Client: The target is a LacI family DNA-binding transcriptional regulator from Enterobacter hormaechei.

Target sequence: MPGPEQVLAGRPGRVRIEDVAATAGVSMKTVSRVVINEPNVSKSTRARVDAAVEKLRYRPLPSARDLAG

Starting minibinder: SKEEQAEKIAELIRTRAEELLDMAEKGEIDEKTVEEARSFLKDMKERLERIGVKDPELWDMLRRLQIFIDFLEADVESS

The predicted pose of the binder on its target:
């Protein structure tokens, strides 16, 4: 499956933790806790962060919906 | 035992992740820190493979740590 990572996106830069936090509507610390220290986070907060991570990590750029969050 | 080793690995992963988070909040992450974090990740993966751990939650912790390290590397590269 070499094609997707070579051609899907240019190289707009890597997703940063503050981007995830803004998209999910939580603090950067909360994003990190969800990413690395499950399960001390509420289900709804975890769902928002996980969705934001997935949305930002494999961006088929550019989508106005993906950018709007 | 295998179970005891897996629990110790999980604790090591959690502890390292919390250390990295604390360092990131203080602005202390640099390229060397990222390199060390990736070596740690590789070592934990190799240990899990060697022991034969198949617990999907533990492998998910590793995947999540990898994602976190990728975030940190992006921050270092943009500074």
């Amino acid at each position: 499956m070499p094609g997707p990572e070579q051609v899907l996106a240019g190289r707009p830069g890597r997703v940063r933790i503050e981007d995830v936090a803004a998209t999910a509507g939580v603090s950067m610390k909360t994003v990190s806790r969800v990413v690395i220290n499950e399960p001390n986070v509420s289900k709804s907060t975890r769902a928002r962060v996980d969705a934001a991570v997935e949305k930002l990590r494999y961006r088929p750029l550019p989508s106005a919906r993906d950018l709007a969050g | 035992s295998k179970e005891e080793q897996a629990e110790k690995i999980a604790e090591l992963i959690r502890t390292r992740a919390e250390e990295l988070l604390d360092m990131a909040e203080k602005g202390e992450i640099d390229e060397k820190t990222v390199e060390e974090a990736r070596s740690f990740l590789k070592d934990m993966k190799e240990r899990l493979e060697r022991i034969g751990v198949k617990d999907p939650e533990l492998w998910d912790m590793l995947r999540r740590l990898q994602i976190f390290i990728d975030f940190l590397e992006a921050d270092v590269e943009s500074s």

Consultant: Every structure and outcome we discuss is a computed prediction, not a measurement.

Client: Is the binder variant with arginine 64 to methionine and phenylalanine 68 to leucine predicted to bind less well than the start?

Consultant: Yes, weaker binding is predicted. The binder's third helix loses a charge and an aromatic ring, but neither design can be placed reliably on the target, so contacts offer no explanation.

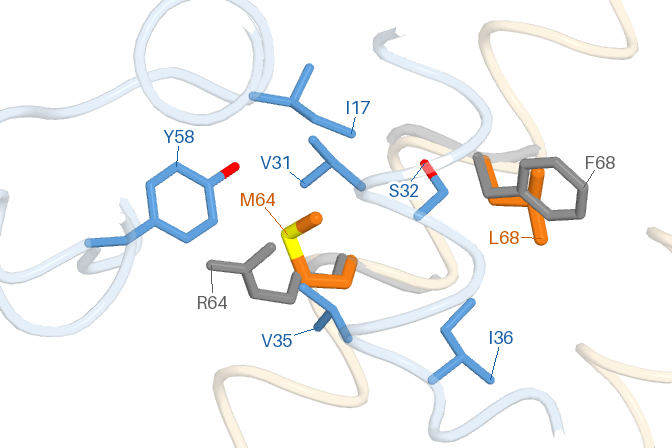
Arginine 64 to methionine and phenylalanine 68 to leucine near target Ser32, Val35 and Ile36, with old side chains gray, new ones orange and target residues blue. Only one of the repeated predictions is pictured each time, with dashes for its possible hydrogen bonds; the text counts only contacts that most of the models share.

Client: Consider phenylalanine 71 to methionine. Does it raise, lower, or preserve modelled binding?

Consultant: It is predicted to roughly preserve it. With either a ring or a flexible hydrophobic chain at this third-helix position, the binding arrangement stays uncertain. We keep the start.

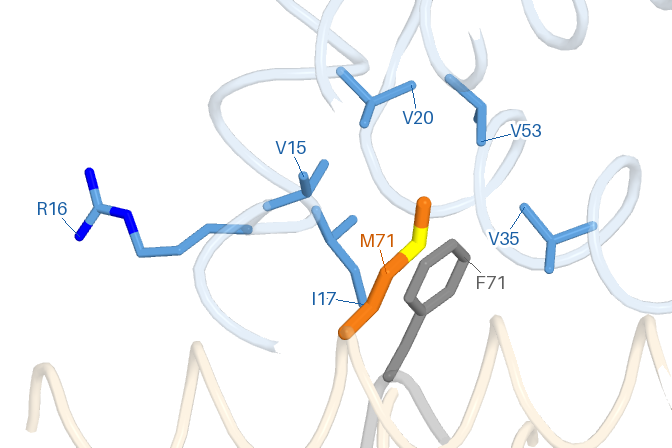
Phenylalanine 71 to methionine, near target Val15, Arg16 and Ile17.

Client: Describe the binding consequence of arginine 64 to tryptophan with alanine 74 to phenylalanine.

Consultant: Decline, as modelled. Two large aromatics join the third helix without producing a dependable fit, and I cannot say which is responsible.

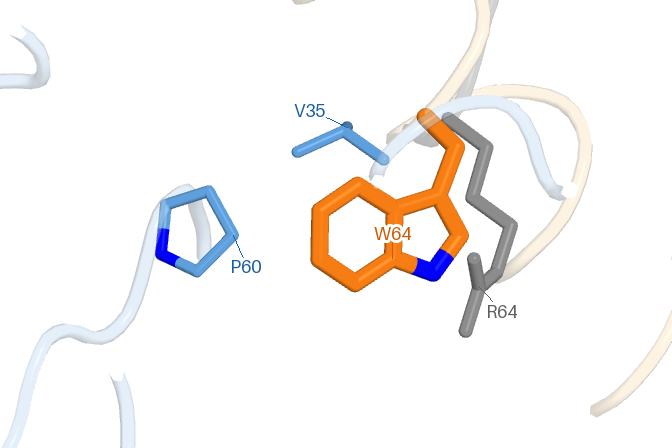
Arginine 64 to tryptophan, near target Val35 and Pro60.

Client: Would the variant with isoleucine 67 to histidine and glutamate 77 to aspartate be expected to bind less well than the start?

Consultant: Yes, weaker binding is expected. The third helix trades a hydrophobic side chain for a more polar one and shortens an acid. Its position on the target remains unresolved, and so does the cause.

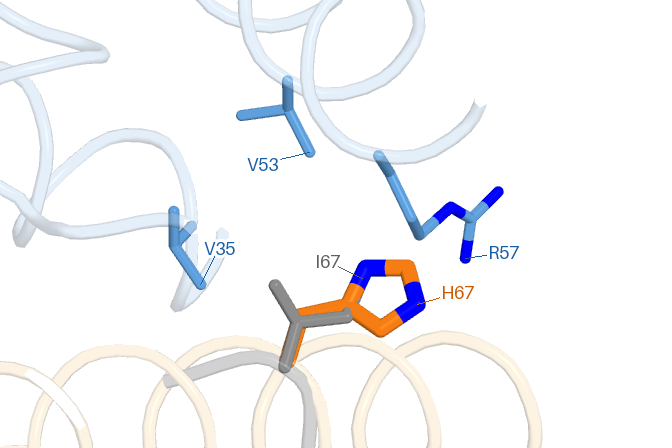
Isoleucine 67 to histidine, near target Val35, Val53 and Arg57.

Client: Take glutamate 25 to aspartate with glutamate 73 to glutamine. Is computed binding raised, lowered, or preserved?

Consultant: About preserved, in the prediction. Shortening a first-helix acid and neutralizing a third-helix one leaves the docking unsettled. The start remains the best design so far.

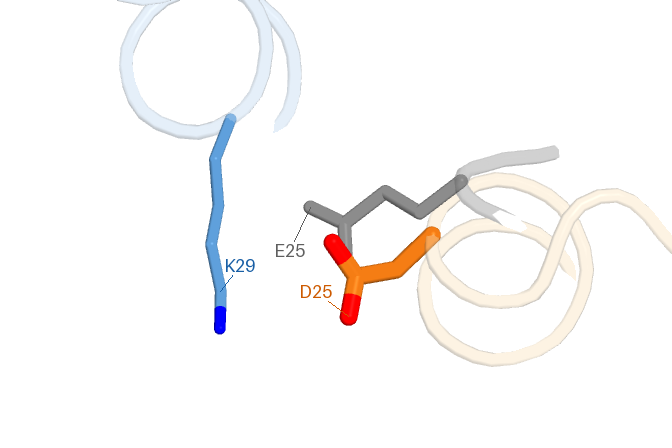
Glutamate 25 to aspartate, near target Lys29.

Client: How would you sum up phenylalanine 68 to tyrosine with phenylalanine 71 to leucine?

Consultant: A large predicted improvement, and both substitutions carry forward. The binder now has a well-defined placement. On its third helix, Tyr68 lies against target Ser32, Val35 and Ile36 and hydrogen bonds to that serine, while Leu71 nestles against target Val15, Arg16 and Ile17. Tyrosine plausibly suits a hydrophobic patch with a polar edge, although this variant cannot divide the credit.

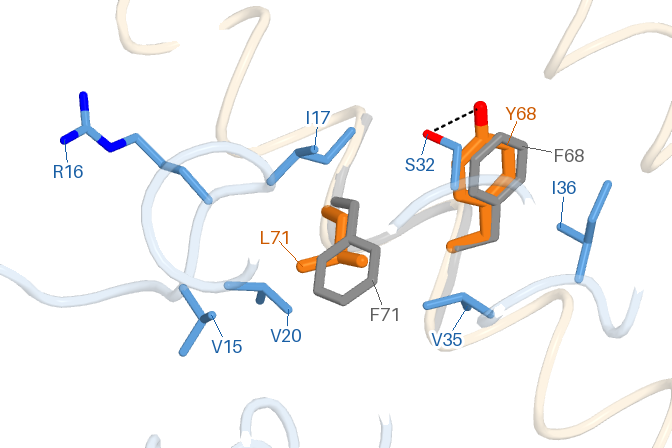
Phenylalanine 68 to tyrosine and phenylalanine 71 to leucine, near target Val15, Ile17, Ser32 and Ile36.

Client: Would the glutamate 18 to arginine variant be expected to bind less well than that design?

Consultant: No, better binding is predicted, and the substitution is kept. On the binder's first helix, Glu18 only grazes target Ile36, whereas Arg18 rests against target Glu38 and forms a salt bridge. Offering that acidic loop residue an opposite charge probably explains the gain.

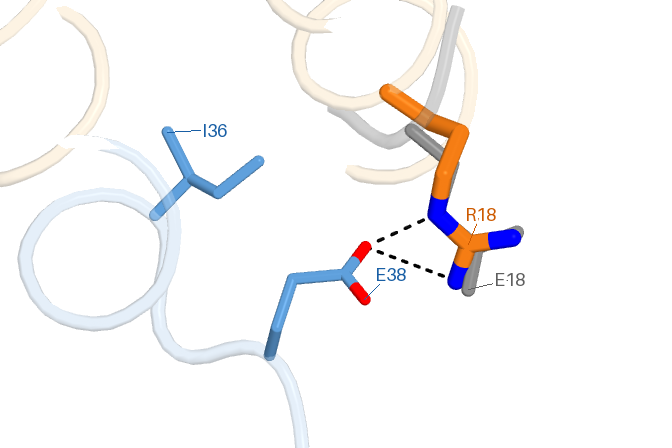
Glutamate 18 to arginine, near target Ile36 and Glu38.

Client: Consider isoleucine 67 to tyrosine with aspartate 75 to isoleucine. Does modelled binding rise, fall, or hold?

Consultant: Predicted binding falls sharply. Beforehand, binder Ile67 fits against target Val35, Val53 and Arg57, and binder Asp75 meets target Ile17. The variant has no reliable placement. Tyrosine may be too bulky for that space, but either substitution could be responsible.

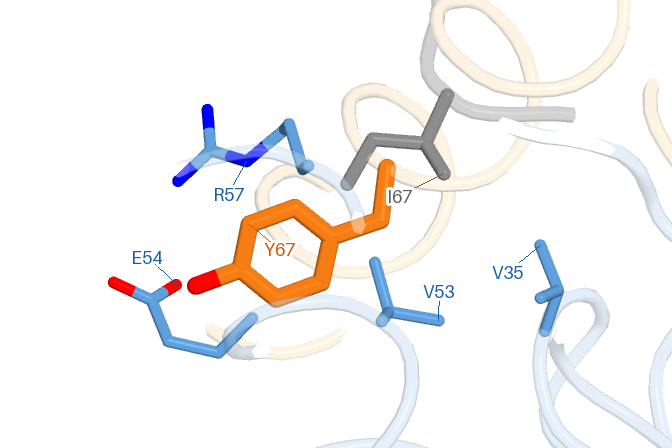
Isoleucine 67 to tyrosine, near target Val35, Val53 and Arg57.

Client: In brief, what follows from glutamate 25 to glutamine with leucine 71 to asparagine?

Consultant: A steep computed decline. The substitutions remove the charge that binder Glu25 pairs with target Lys29 and put a polar amide where binder Leu71 covers target Val15 and Ile17. The docking becomes uncertain. Asparagine seems a poor partner for those hydrophobic residues, though its effect is not isolated.

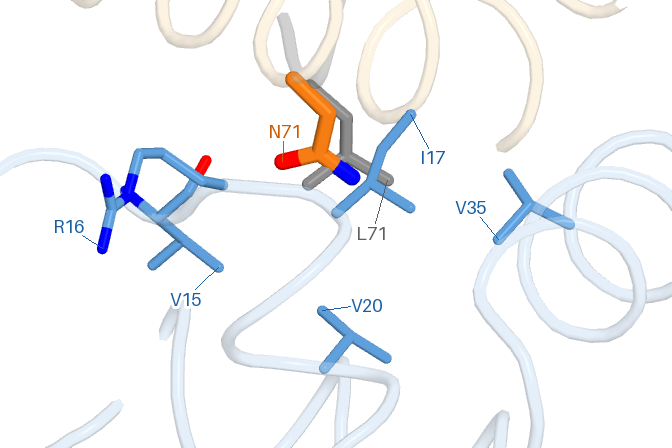
Leucine 71 to asparagine, near target Val15, Arg16 and Ile17.

Client: Is weaker binding predicted for arginine 14 to leucine with alanine 24 to phenylalanine?

Consultant: No, better binding is expected, and this becomes the best design so far. Both sit on the binder's first helix. Position 14 makes no lasting target contact before or after. Ala24 makes none either, but Phe24 reaches target Ile17 and Met28. That added hydrophobic packing is a plausible cause, though an indirect contribution from binder Leu14 remains possible.

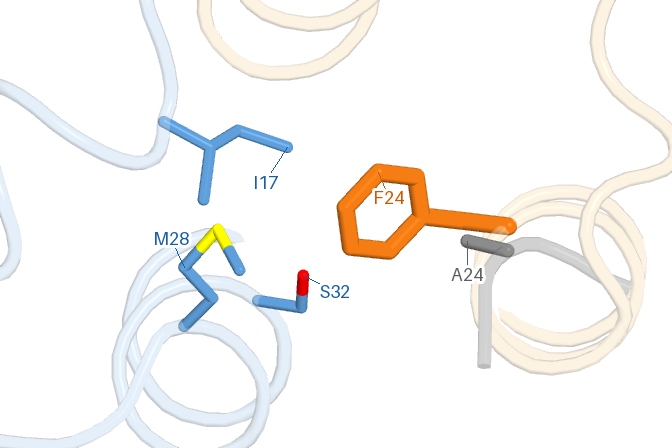
Alanine 24 to phenylalanine, near target Ile17, Met28 and Ser32.

Client: Does aspartate 70 to glutamate with aspartate 75 to serine raise, lower, or preserve predicted binding?

Consultant: It lowers predicted binding. Either acid at binder position 70 pairs with target Arg57, and position 75 only brushes the target in both designs. Elsewhere, binder Arg64 gains contact with target Asn37, while binder Glu25 loses a salt bridge it now has with target Arg33. These shifts give no clear explanation.

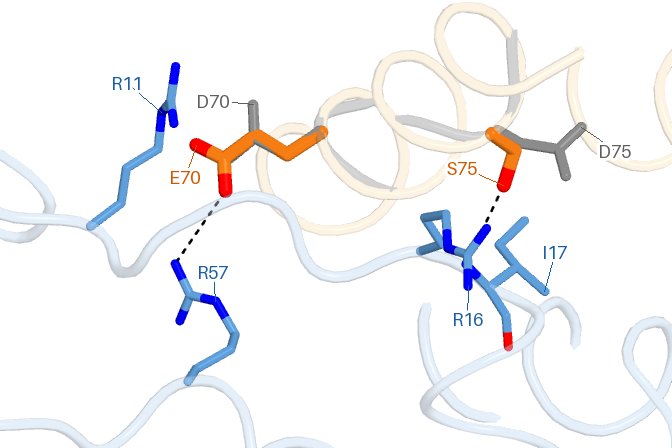
Aspartate 70 to glutamate and aspartate 75 to serine, near target Arg16, Ile17 and Arg57.

Client: Describe the binding consequence of glutamine 66 to isoleucine with aspartate 75 to serine.

Consultant: Essentially none is predicted, so neither is kept. Binder position 66 has no steady contact either way. Ser75 hydrogen bonds to target Glu18 and the backbone of target Ile17, where the aspartate only skims target Arg16. Binder Lys54 and Trp59 gain contacts too, but binder Ile67 and Glu25 lose some, so the changes may cancel.

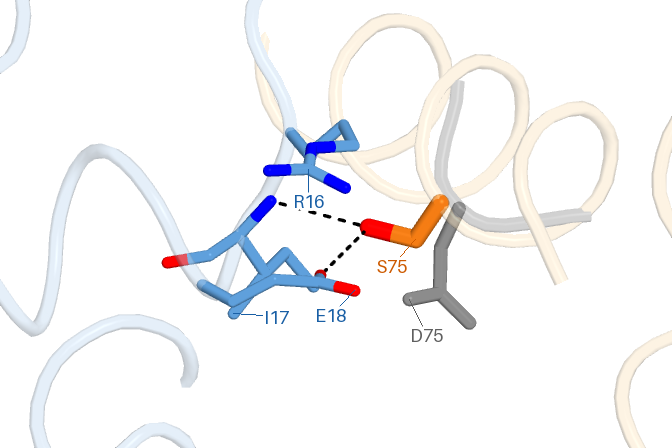
Aspartate 75 to serine, near target Arg16, Ile17 and Glu18.

Client: Would the variant with alanine 17 to glycine and aspartate 75 to serine be expected to bind less well than the best design so far?

Consultant: Yes, far weaker binding is predicted. Binder Ala17 sits against target Ile36, and the variant no longer docks convincingly. Glycine removes that methyl group and may loosen the first helix. Since Ser75 is tolerated in the previous variant, I suspect the glycine, without proof.

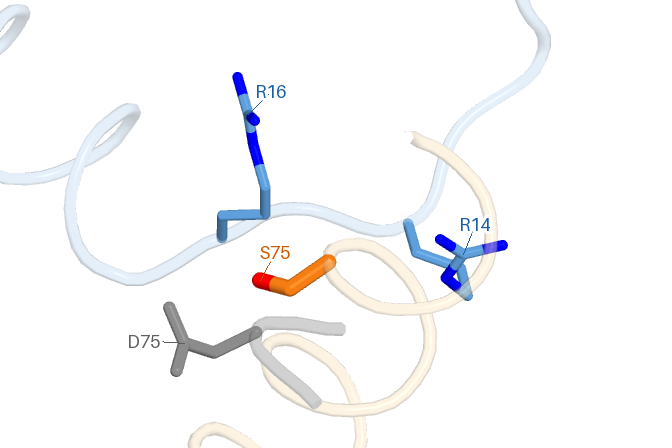
Aspartate 75 to serine, near target Arg14 and Arg16.

Client: Consider isoleucine 67 to leucine with leucine 72 to isoleucine. Is predicted binding raised, lowered, or preserved?

Consultant: Lowered, as modelled. Binder Leu67 still meets target Val35, Val53 and Arg57, and position 72 still only grazes target Ile17. Binder Arg64 and Tyr68 gain packing, while binder Glu25 loses its bridge to target Arg33. Side-chain branching may matter, but the contacts do not settle it.

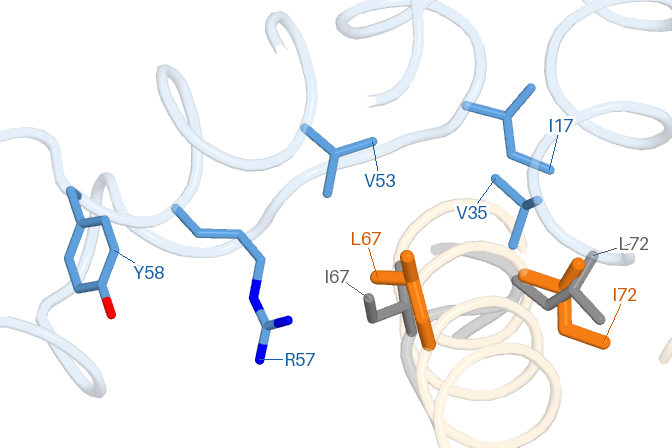
Isoleucine 67 to leucine and leucine 72 to isoleucine, near target Ile17, Val35, Val53 and Arg57.

Client: What is the effect of glutamate 73 to glutamine alone?

Consultant: Negligible, by prediction, and it is not kept. Neither side chain engages the target steadily. Binder Ile67 loses touch with target Val53, and the bridge from binder Glu25 to target Arg33 disappears again, suggesting that this bridge alone counts for little.

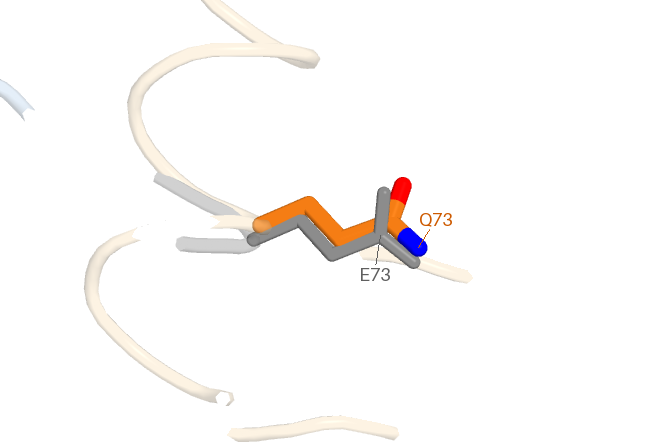
Glutamate 73 to glutamine, with no target residue close enough to draw.

Client: Is weaker binding expected from leucine 21 to histidine with glutamate 77 to glutamine?

Consultant: Yes, much weaker binding is predicted. On the binder's first helix, Leu21 spans target Ser32, Arg33 and Ile36. His21 hydrogen bonds to the serine but keeps only the isoleucine packing. Binder position 77 trades packing and a salt bridge with target Arg14 for a hydrogen bond. Binder Arg64 also lets go of target Val35, and binder Glu25 of target Arg33. The new hydrogen bonds apparently cannot repay these losses.

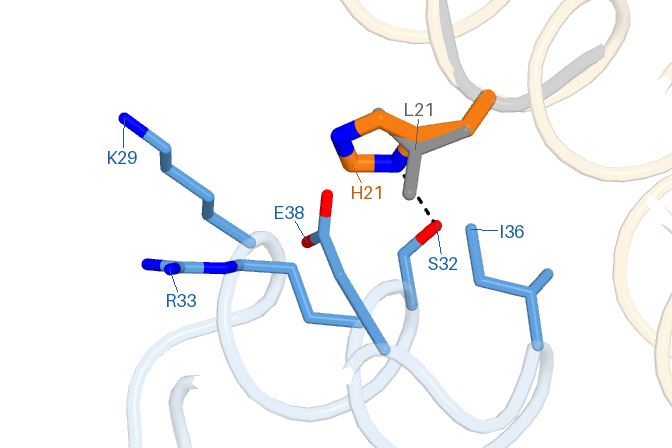
Leucine 21 to histidine, near target Ser32, Arg33 and Ile36.

Client: Take isoleucine 67 to leucine by itself. Does it raise, lower, or preserve computed binding?

Consultant: It lowers computed binding. Binder Leu67 retains target Val35 and Val53 but loses target Arg57, which also loses its salt bridge to binder Asp70. Again, binder Arg64 gains target Asn37 and binder Glu25 loses its bridge. Leucine and isoleucine are the same size, so this site appears sensitive to shape.

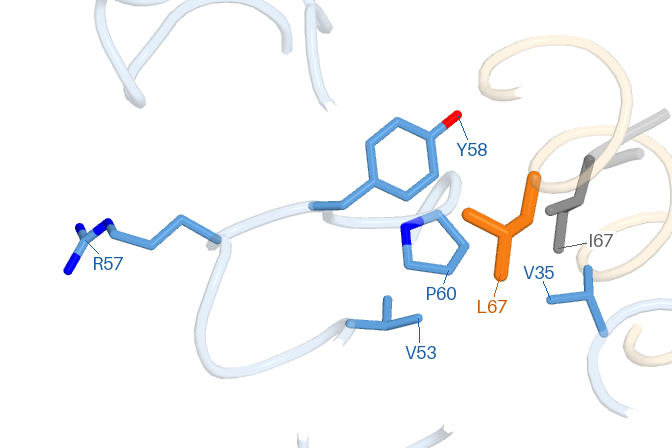
Isoleucine 67 to leucine, near target Val35, Val53 and Arg57.

Client: Briefly describe the consequence of leucine 72 to serine with glutamate 77 to isoleucine.

Consultant: A large predicted decline, with no trustworthy placement left. Isoleucine cannot reproduce the salt bridge from binder Glu77 to target Arg14. Binder Leu72 hardly reaches target Ile17 but may support the binder's own fold, so either loss could matter.

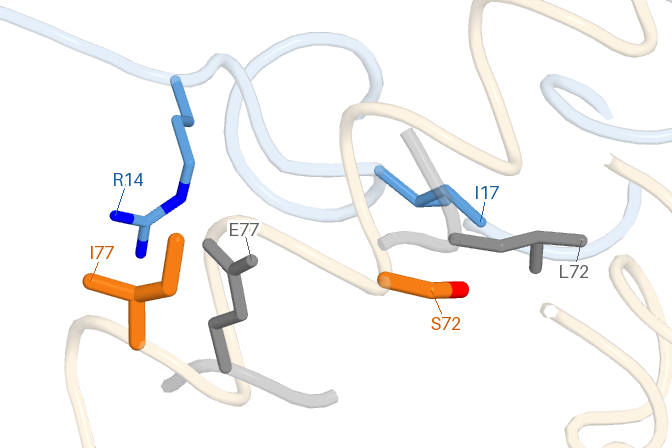
Leucine 72 to serine and glutamate 77 to isoleucine, near target Arg14 and Ile17.

Client: Is the tyrosine 68 to phenylalanine variant predicted to bind less well than the best design so far?

Consultant: Yes, far weaker binding is expected. The ring still lies against target Ser32, Val35 and Ile36, but the hydrogen bond to that serine is gone. Only a hydroxyl differs, which points to this bond as an important part of the earlier gain at binder positions 68 and 71.

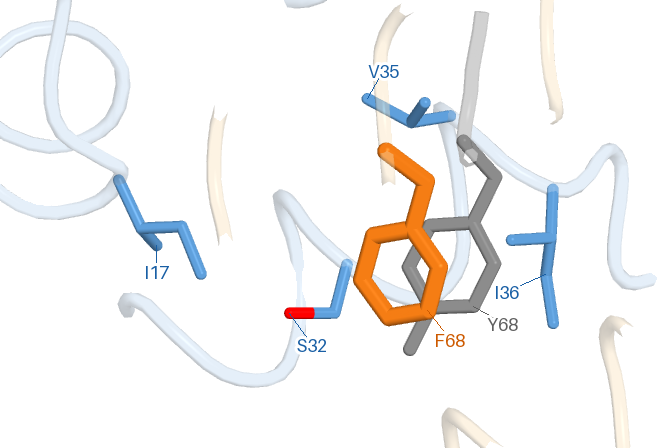
Tyrosine 68 to phenylalanine, near target Ser32, Val35 and Ile36.

Client: Which design is best overall?

Consultant: The one combining arginine 14 to leucine, glutamate 18 to arginine, alanine 24 to phenylalanine, phenylalanine 68 to tyrosine and phenylalanine 71 to leucine. It is predicted to bind far better than the start, with a confidently modelled interface.

Final sequence: SKEEQAEKIAELILTRARELLDMFEKGEIDEKTVEEARSFLKDMKERLERIGVKDPELWDMLRRLQIYIDLLEADVESS

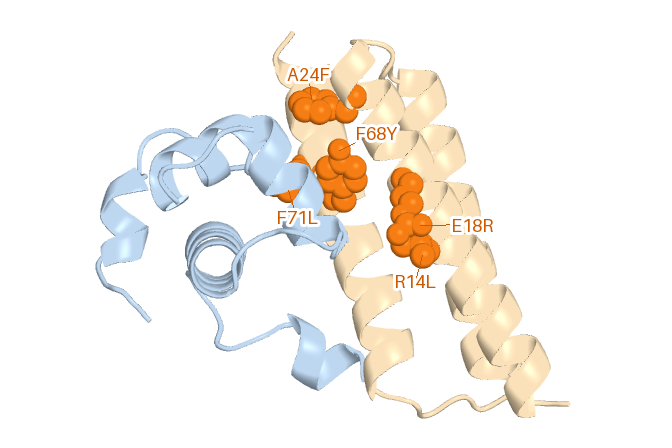
The final complex, with the target pale blue, the binder pale orange and side chains that differ from the start as orange spheres.

Client: What does this target want from a binder?

Consultant: The predictions favor hydrophobic packing from the binder's first and third helices around a well-placed hydrogen bond. The clearest preferences are binder Tyr68, offering its hydroxyl to target Ser32, and binder Ile67, fitting against target Val35, Val53 and Arg57. Paired substitutions suggest, less firmly, binder Leu71 against target Val15 and Ile17, binder Phe24 against target Ile17 and Met28, and binder Ala17 and Leu21 against target Ile36.

Around that patch, they favor complementary charges, most clearly binder Arg18 opposite target Glu38. The final model also pairs binder Arg64, Asp70 and Glu77 with target Asp50, Arg57 and Arg14, respectively, though their individual worth is untested.

They argue against removing the hydroxyl at binder position 68 or changing the shape at 67. More tentatively, they disfavor polar residues at binder positions 21, 71 and 72, glycine at 17, and losing the acid at 77.